User: A histidine on a beta strand, with a leucine and an aspartate just beyond it, marks a site on a DUF488 domain-containing protein. How does this nanobody engage it?

Target: MTVVERRLWTIGFTKKSAEHFFNSLRDAGVKRLIDVRLNNISQLAGFAKRDDLRFFLKDLAGIEYSHLLDLAPLEGMLDAYKKKRISWAAYELQFLQLMRDRRIEEVLPRELFDASCLLCSEDTPHHCHRRLVAEYLQGHWKDFSVRHLR

Starting nanobody: QVQLQESGGGLVQAGGSLRVSCAASGRTSGFGYVAWFRQAPGKEREFLAAMARSGATEYGDSVRGRFTISRDYAKNSVDLQLDGLRPEDTAVYYCAARTPYNYGRAPEDYLYWGQGTQVTVSS

Advisor: All structures and binding effects here are computed predictions, not measurements. Numbering runs sequentially along each chain, not by an antibody scheme.

In the binder's CDR3, Asn102 and Tyr103 hydrogen-bond to the backbone of that histidine, target His67. Binder Tyr33 in CDR1 and Ser54 in CDR2 hydrogen-bond to target Asp70.

User: Does replacing binder Tyr103 give tighter binding, if the change is Tyr103 to Asp?

Advisor: No, predicted binding is far weaker. The tyrosine lies against target His67 and Leu69, whereas the aspartate design cannot be placed reliably. A short, charged side chain probably cannot cover that surface as the ring does.

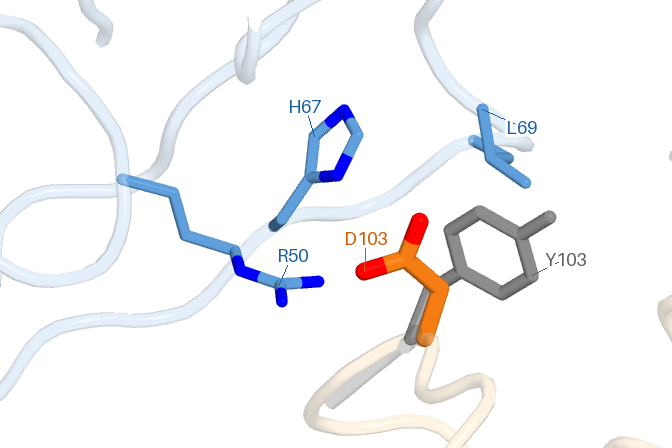
Binder Tyr103 to Asp, with the old side chain gray, the new one orange, and target Arg50, His67 and Leu69 blue. Each close-up shows one of several predicted models, with close polar atoms joined by dashes; a bond that most other predictions lack is treated as absent in the text.

User: Is Glu58 to Asp affinity-enhancing, affinity-reducing or affinity-neutral?

Advisor: Affinity-enhancing, as modelled, so this design becomes the running best. The CDR2 side chain shortens, keeps its charge and still rests on target Leu69, so its contacts do not explain the gain.

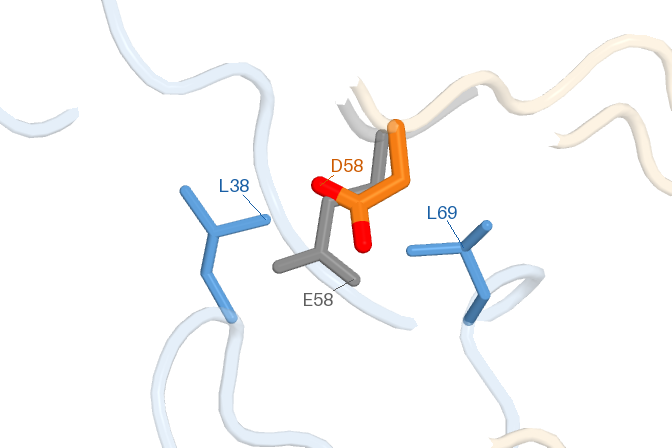
Binder Glu58 to Asp, with target Leu38 and Leu69.

User: True or false: a design with Thr57 to Val and Tyr103 to Leu binds about as well as the running best?

Advisor: False; it is predicted to bind far worse. Binder position 57 only grazes target Leu69 either way. Leu103 keeps the backbone bond to target His67 but loses the ring's packing against His67 and Leu69. That loss is the likelier cause, though the replacements are not separated.

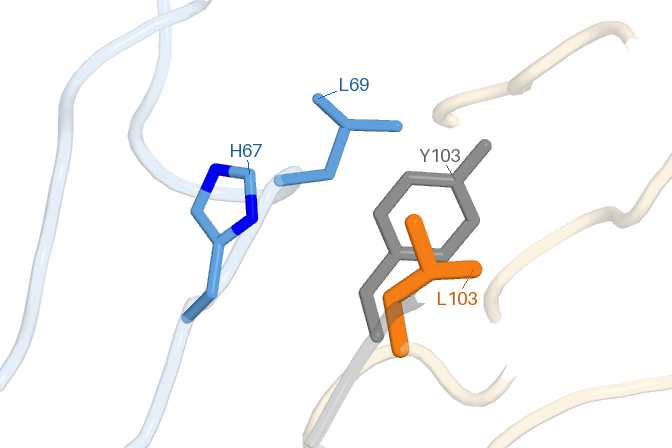
Binder Tyr103 to Leu, with target His67 and Leu69.

User: Would Tyr101 to Phe, Tyr103 to His and Arg105 to Asn be worth keeping together?

Advisor: No, computed binding declines sharply. In the running best, binder Tyr101 lies against target Leu68, Pro109 and Leu112, Tyr103 covers target His67 and Leu69, and Arg105 brushes target Arg50. The altered CDR3 yields no dependable complex, and no single replacement can be blamed.

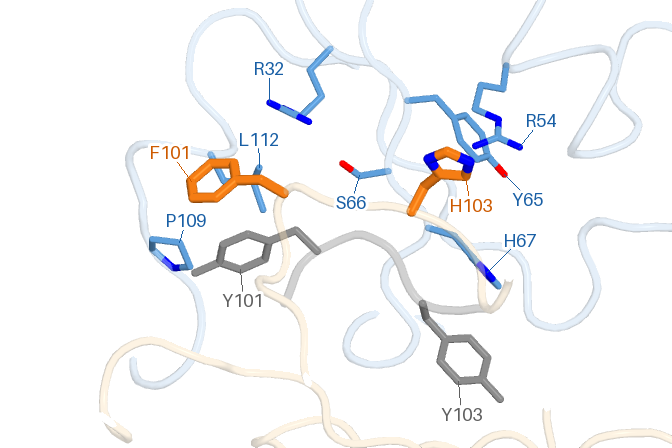
Binder Tyr101 to Phe and Tyr103 to His, with target residues including Ser66, His67, Pro109 and Leu112.

User: Does the Asn102 to Asp design bind more tightly than the running best?

Advisor: No, about as tightly in the prediction, so it is set aside. In the running best, the asparagine only skims target Arg54 and the strand from Tyr65 to His67. Aspartate forms a salt bridge with that arginine and a hydrogen bond to the His67 backbone. The cost of stripping water from the charges may offset these gains.

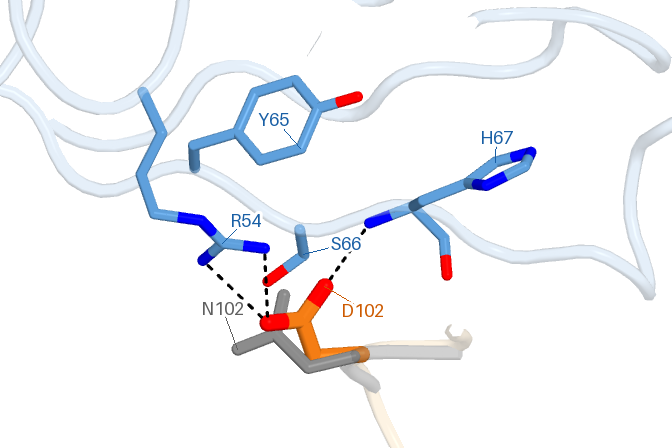
Binder Asn102 to Asp, with target Arg54, Tyr65, Ser66 and His67.

User: How would you categorise Ser54 to Ala?

Advisor: As affinity-reducing in the model. The serine hydrogen-bonds to target Asp70. Alanine bonds to it through the backbone and adds contact with target Val107, but binder Tyr33 loses its bond to Asp70, and binder Ala56 and Asp58 lose packing. Those losses may outweigh the new contacts.

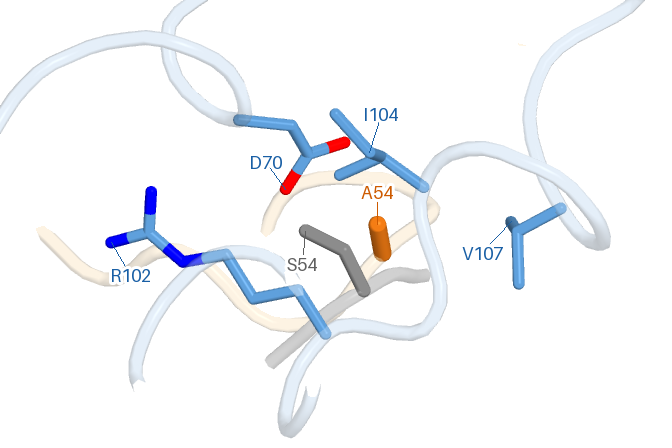
Binder Ser54 to Ala, with target Asp70, Arg102, Ile104 and Val107.

User: Ala52 to Asn, Ala56 to Val and Asn102 to Thr together leave binding about equal. True or false?

Advisor: False; modelled binding is much worse, with no trustworthy placement. Beforehand, binder Ala52 sits just by target Asp70, Ala56 rests on target Leu69 and Arg102, and Asn102 skims the target strand. Larger side chains may crowd CDR2, but the threonine could also contribute.

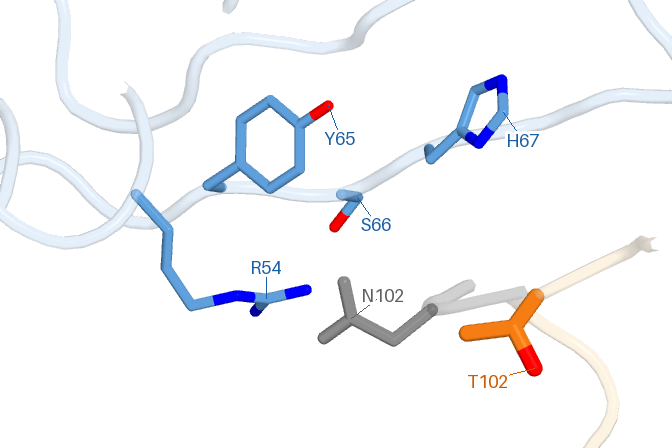
Binder Asn102 to Thr, with target Arg54, Tyr65, Ser66 and His67.

User: Are Ser54 to Met and Gly104 to Asn worth adopting?

Advisor: No, predicted binding falls steeply, and the complex becomes uncertain. The serine fits against target Asp70 and Arg102, while the glycine lightly touches target Arg50. Methionine may be too bulky, or CDR3 may need the glycine's flexibility.

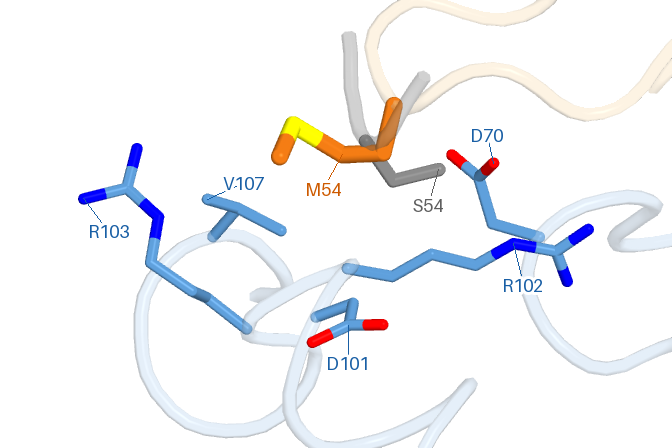
Binder Ser54 to Met, with target residues including Asp70, Arg102 and Val107.

User: Does pairing Gly30 to Ser with Asn102 to Asp tighten binding?

Advisor: Yes, this design is predicted to bind more tightly and becomes the running best. Binder Asp102 again engages target Arg54 and the His67 backbone, and binder Tyr101 gains contact with target Leu108. Position 30 in CDR1 makes no lasting contact before or after. Since Asp102 alone is neutral, Ser30 seems to help indirectly, by itself or in combination.

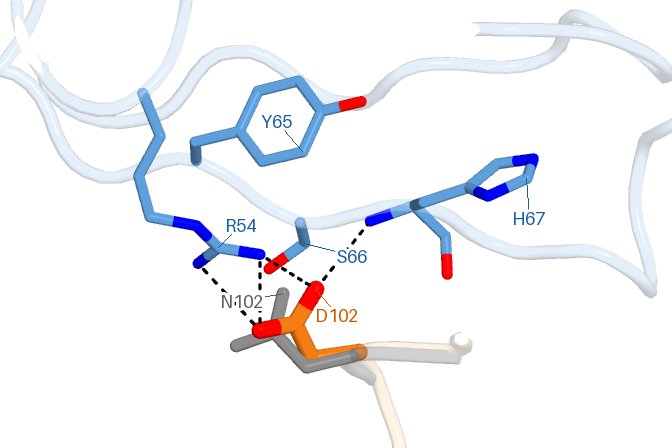
Binder Asn102 to Asp, with target Arg54, Tyr65, Ser66 and His67.

User: Which category fits Ser54 to Arg?

Advisor: Strongly affinity-reducing, by prediction. The serine's fit against target Asp70 and Arg102 gives way to no credible arrangement. Arginine could in principle pair with the aspartate, but it is probably too long, and the target's arginine may repel it.

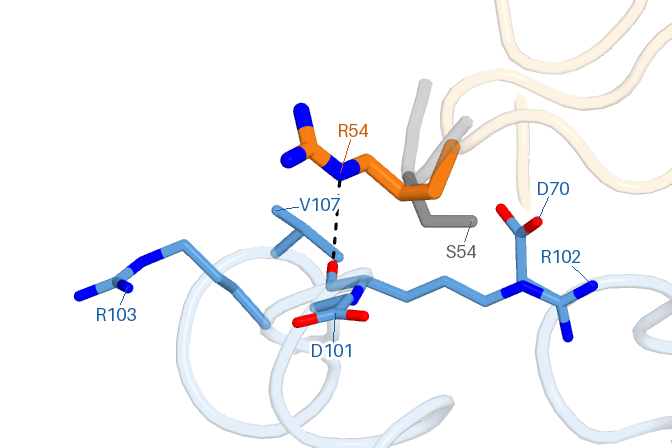
Binder Ser54 to Arg, with target residues including Asp70, Arg102 and Arg103.

User: True or false: Val34 to Thr, Ser54 to Ala and Ala106 to Arg together match the running best?

Advisor: False; computed binding is better, and all three carry forward. Binder Ala54 again trades the serine's bond to target Asp70 for a backbone bond and reaches target Val107. Binder Tyr33 leaves Asp70 and gains contacts with target His67 and Leu69. Position 34 stays off the interface, while the new Arg106 approaches target Arg50, a normally unfavorable pairing. Ala54 alone is predicted to hurt an earlier design, so context apparently matters in a way the contacts do not explain.

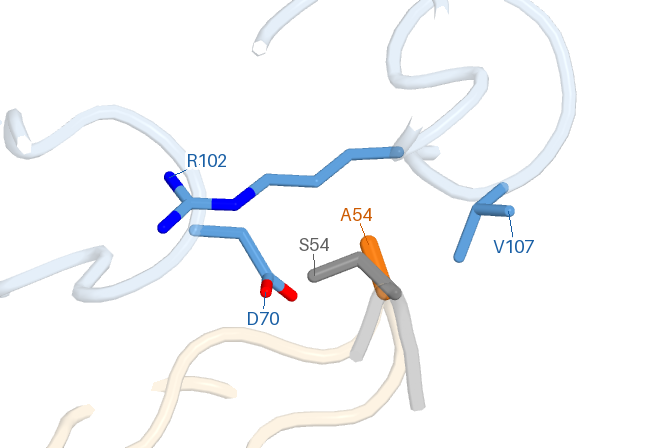
Binder Ser54 to Ala, with target Asp70, Arg102 and Val107.

User: Would Tyr101 to Phe with Asp102 to Gly be worth keeping?

Advisor: No, binding is expected to decline. Phenylalanine still meets target Leu108 and Pro109 but loses Leu68. Glycine gives up the salt bridge to target Arg54, the packing on Ser66 and the bond to His67. Either replacement could be responsible.

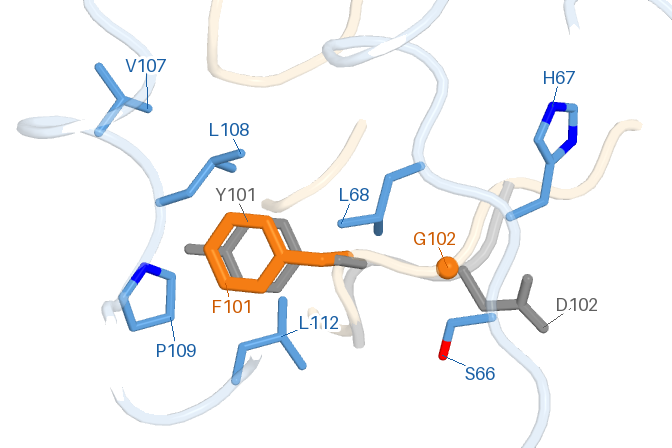
Binder Tyr101 to Phe and Asp102 to Gly, with target residues including Ser66, His67, Leu68 and Pro109.

User: Does the Arg53 to Lys design bind more tightly?

Advisor: No, about as tightly in the model, so Arg53 stays. Both residues touch target Val107 and bond to target Asp70 through the backbone, which plausibly makes these long, positive side chains interchangeable.

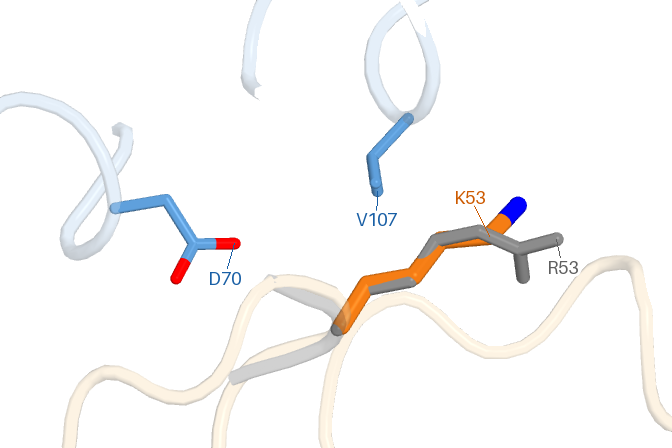
Binder Arg53 to Lys, with target Asp70 and Val107.

User: Is Gly32 to Ala enhancing, reducing or neutral?

Advisor: It is predicted to enhance affinity and joins the running best. Neither residue has a stable target contact. Elsewhere, binder Tyr101 gains a backbone bond to target Ser66, and binder Tyr33 loses its packing on target Leu69. Alanine may stiffen CDR1, though the contacts do not establish this.

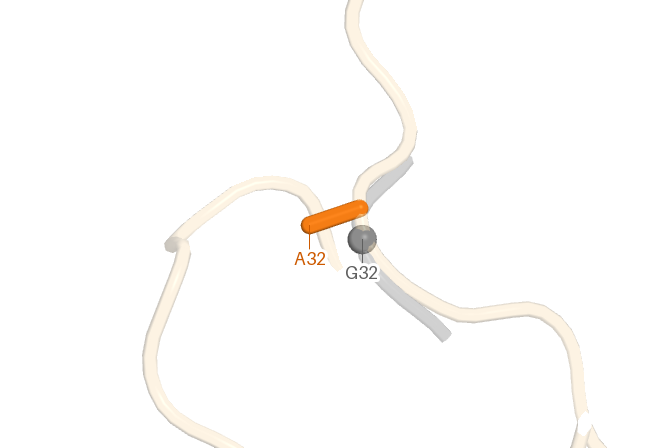
Binder Gly32 to Ala, with no target residue near enough to draw.

User: Ala52 to Glu with Tyr103 to Phe binds about as well as the running best. True or false?

Advisor: False; predicted binding is far worse, with no reliable placement. The alanine sits at the edge of target Leu69 and Asp70, where glutamate would add bulk and a like charge. Phenylalanine retains the ring that covers target His67 and Leu69 but lacks the hydroxyl. The two effects cannot be separated.

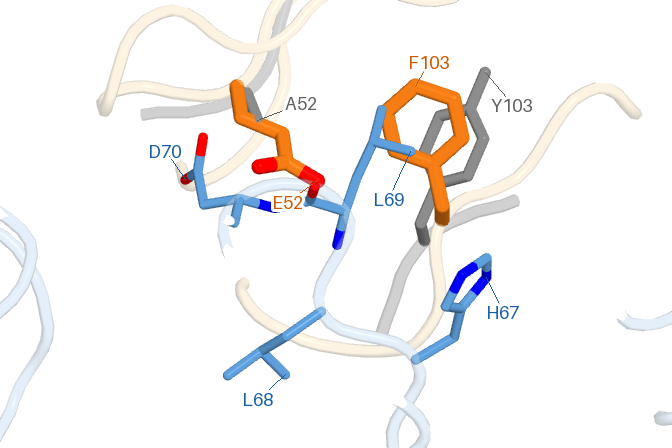
Binder Tyr103 to Phe and Ala52 to Glu, laid onto the earlier design's pose, with target His67, Leu68, Leu69 and Asp70.

User: Is Ala52 to Lys worth adopting?

Advisor: No, modelled binding drops greatly. Alanine just brushes target Leu69 and Asp70, and the lysine design finds no convincing fit despite a charge that complements the aspartate. Designs with asparagine or glutamate here also fare badly, albeit with other replacements, which suggests a shortage of room.

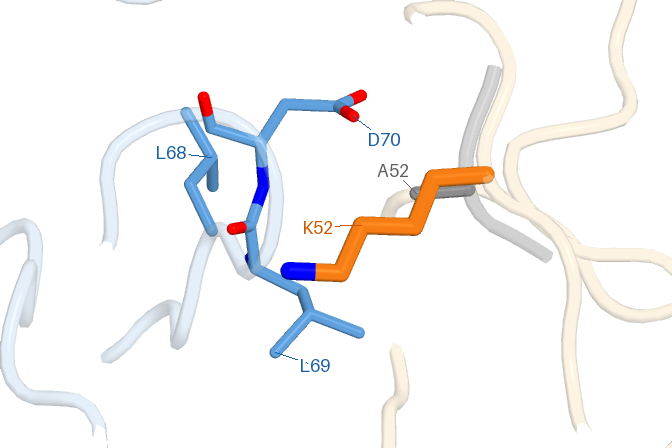
Binder Ala52 to Lys, laid onto the earlier design's pose, with target Leu68, Leu69 and Asp70.

User: Which design is best overall?

Advisor: The one combining Gly30 to Ser, Gly32 to Ala, Val34 to Thr, Ser54 to Ala, Glu58 to Asp, Asn102 to Asp and Ala106 to Arg. It is predicted to bind far better than the start, with a confidently modelled interface.

Its sequence: QVQLQESGGGLVQAGGSLRVSCAASGRTSSFAYTAWFRQAPGKEREFLAAMARAGATDYGDSVRGRFTISRDYAKNSVDLQLDGLRPEDTAVYYCAARTPYDYGRRPEDYLYWGQGTQVTVSS

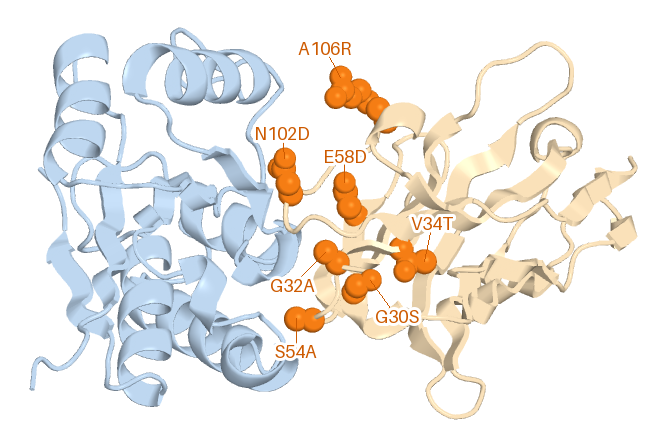
The whole final complex, with the target pale blue, the binder pale orange and side chains that differ from the start as orange spheres.

User: What does this target want from a binder?

Advisor: The predictions favor a CDR3 that follows the target strand. Binder Tyr103 pairs with the backbone of target His67 and covers Leu69, while binder Tyr101 lies on the nonpolar patch of target Leu108, Pro109 and Leu112. An aspartate at binder position 102 suits target Arg54, though it brings no clear gain alone.

They also favor a compact CDR2, whose backbone from positions 53 to 56 hydrogen-bonds to target Asp70. That means alanine at 52 and 56, arginine or lysine at 53, and alanine or serine at 54 depending on context. Binder Tyr33 adds bonds to the target backbone at His67 and Leu69, and framework Arg64 pairs with target Glu75. Binder Ala32 and Asp58 are preferred for less evident reasons.

The predictions argue against long or charged side chains at binder positions 52 and 54, and against giving up Tyr103, since every design lacking it fares far worse.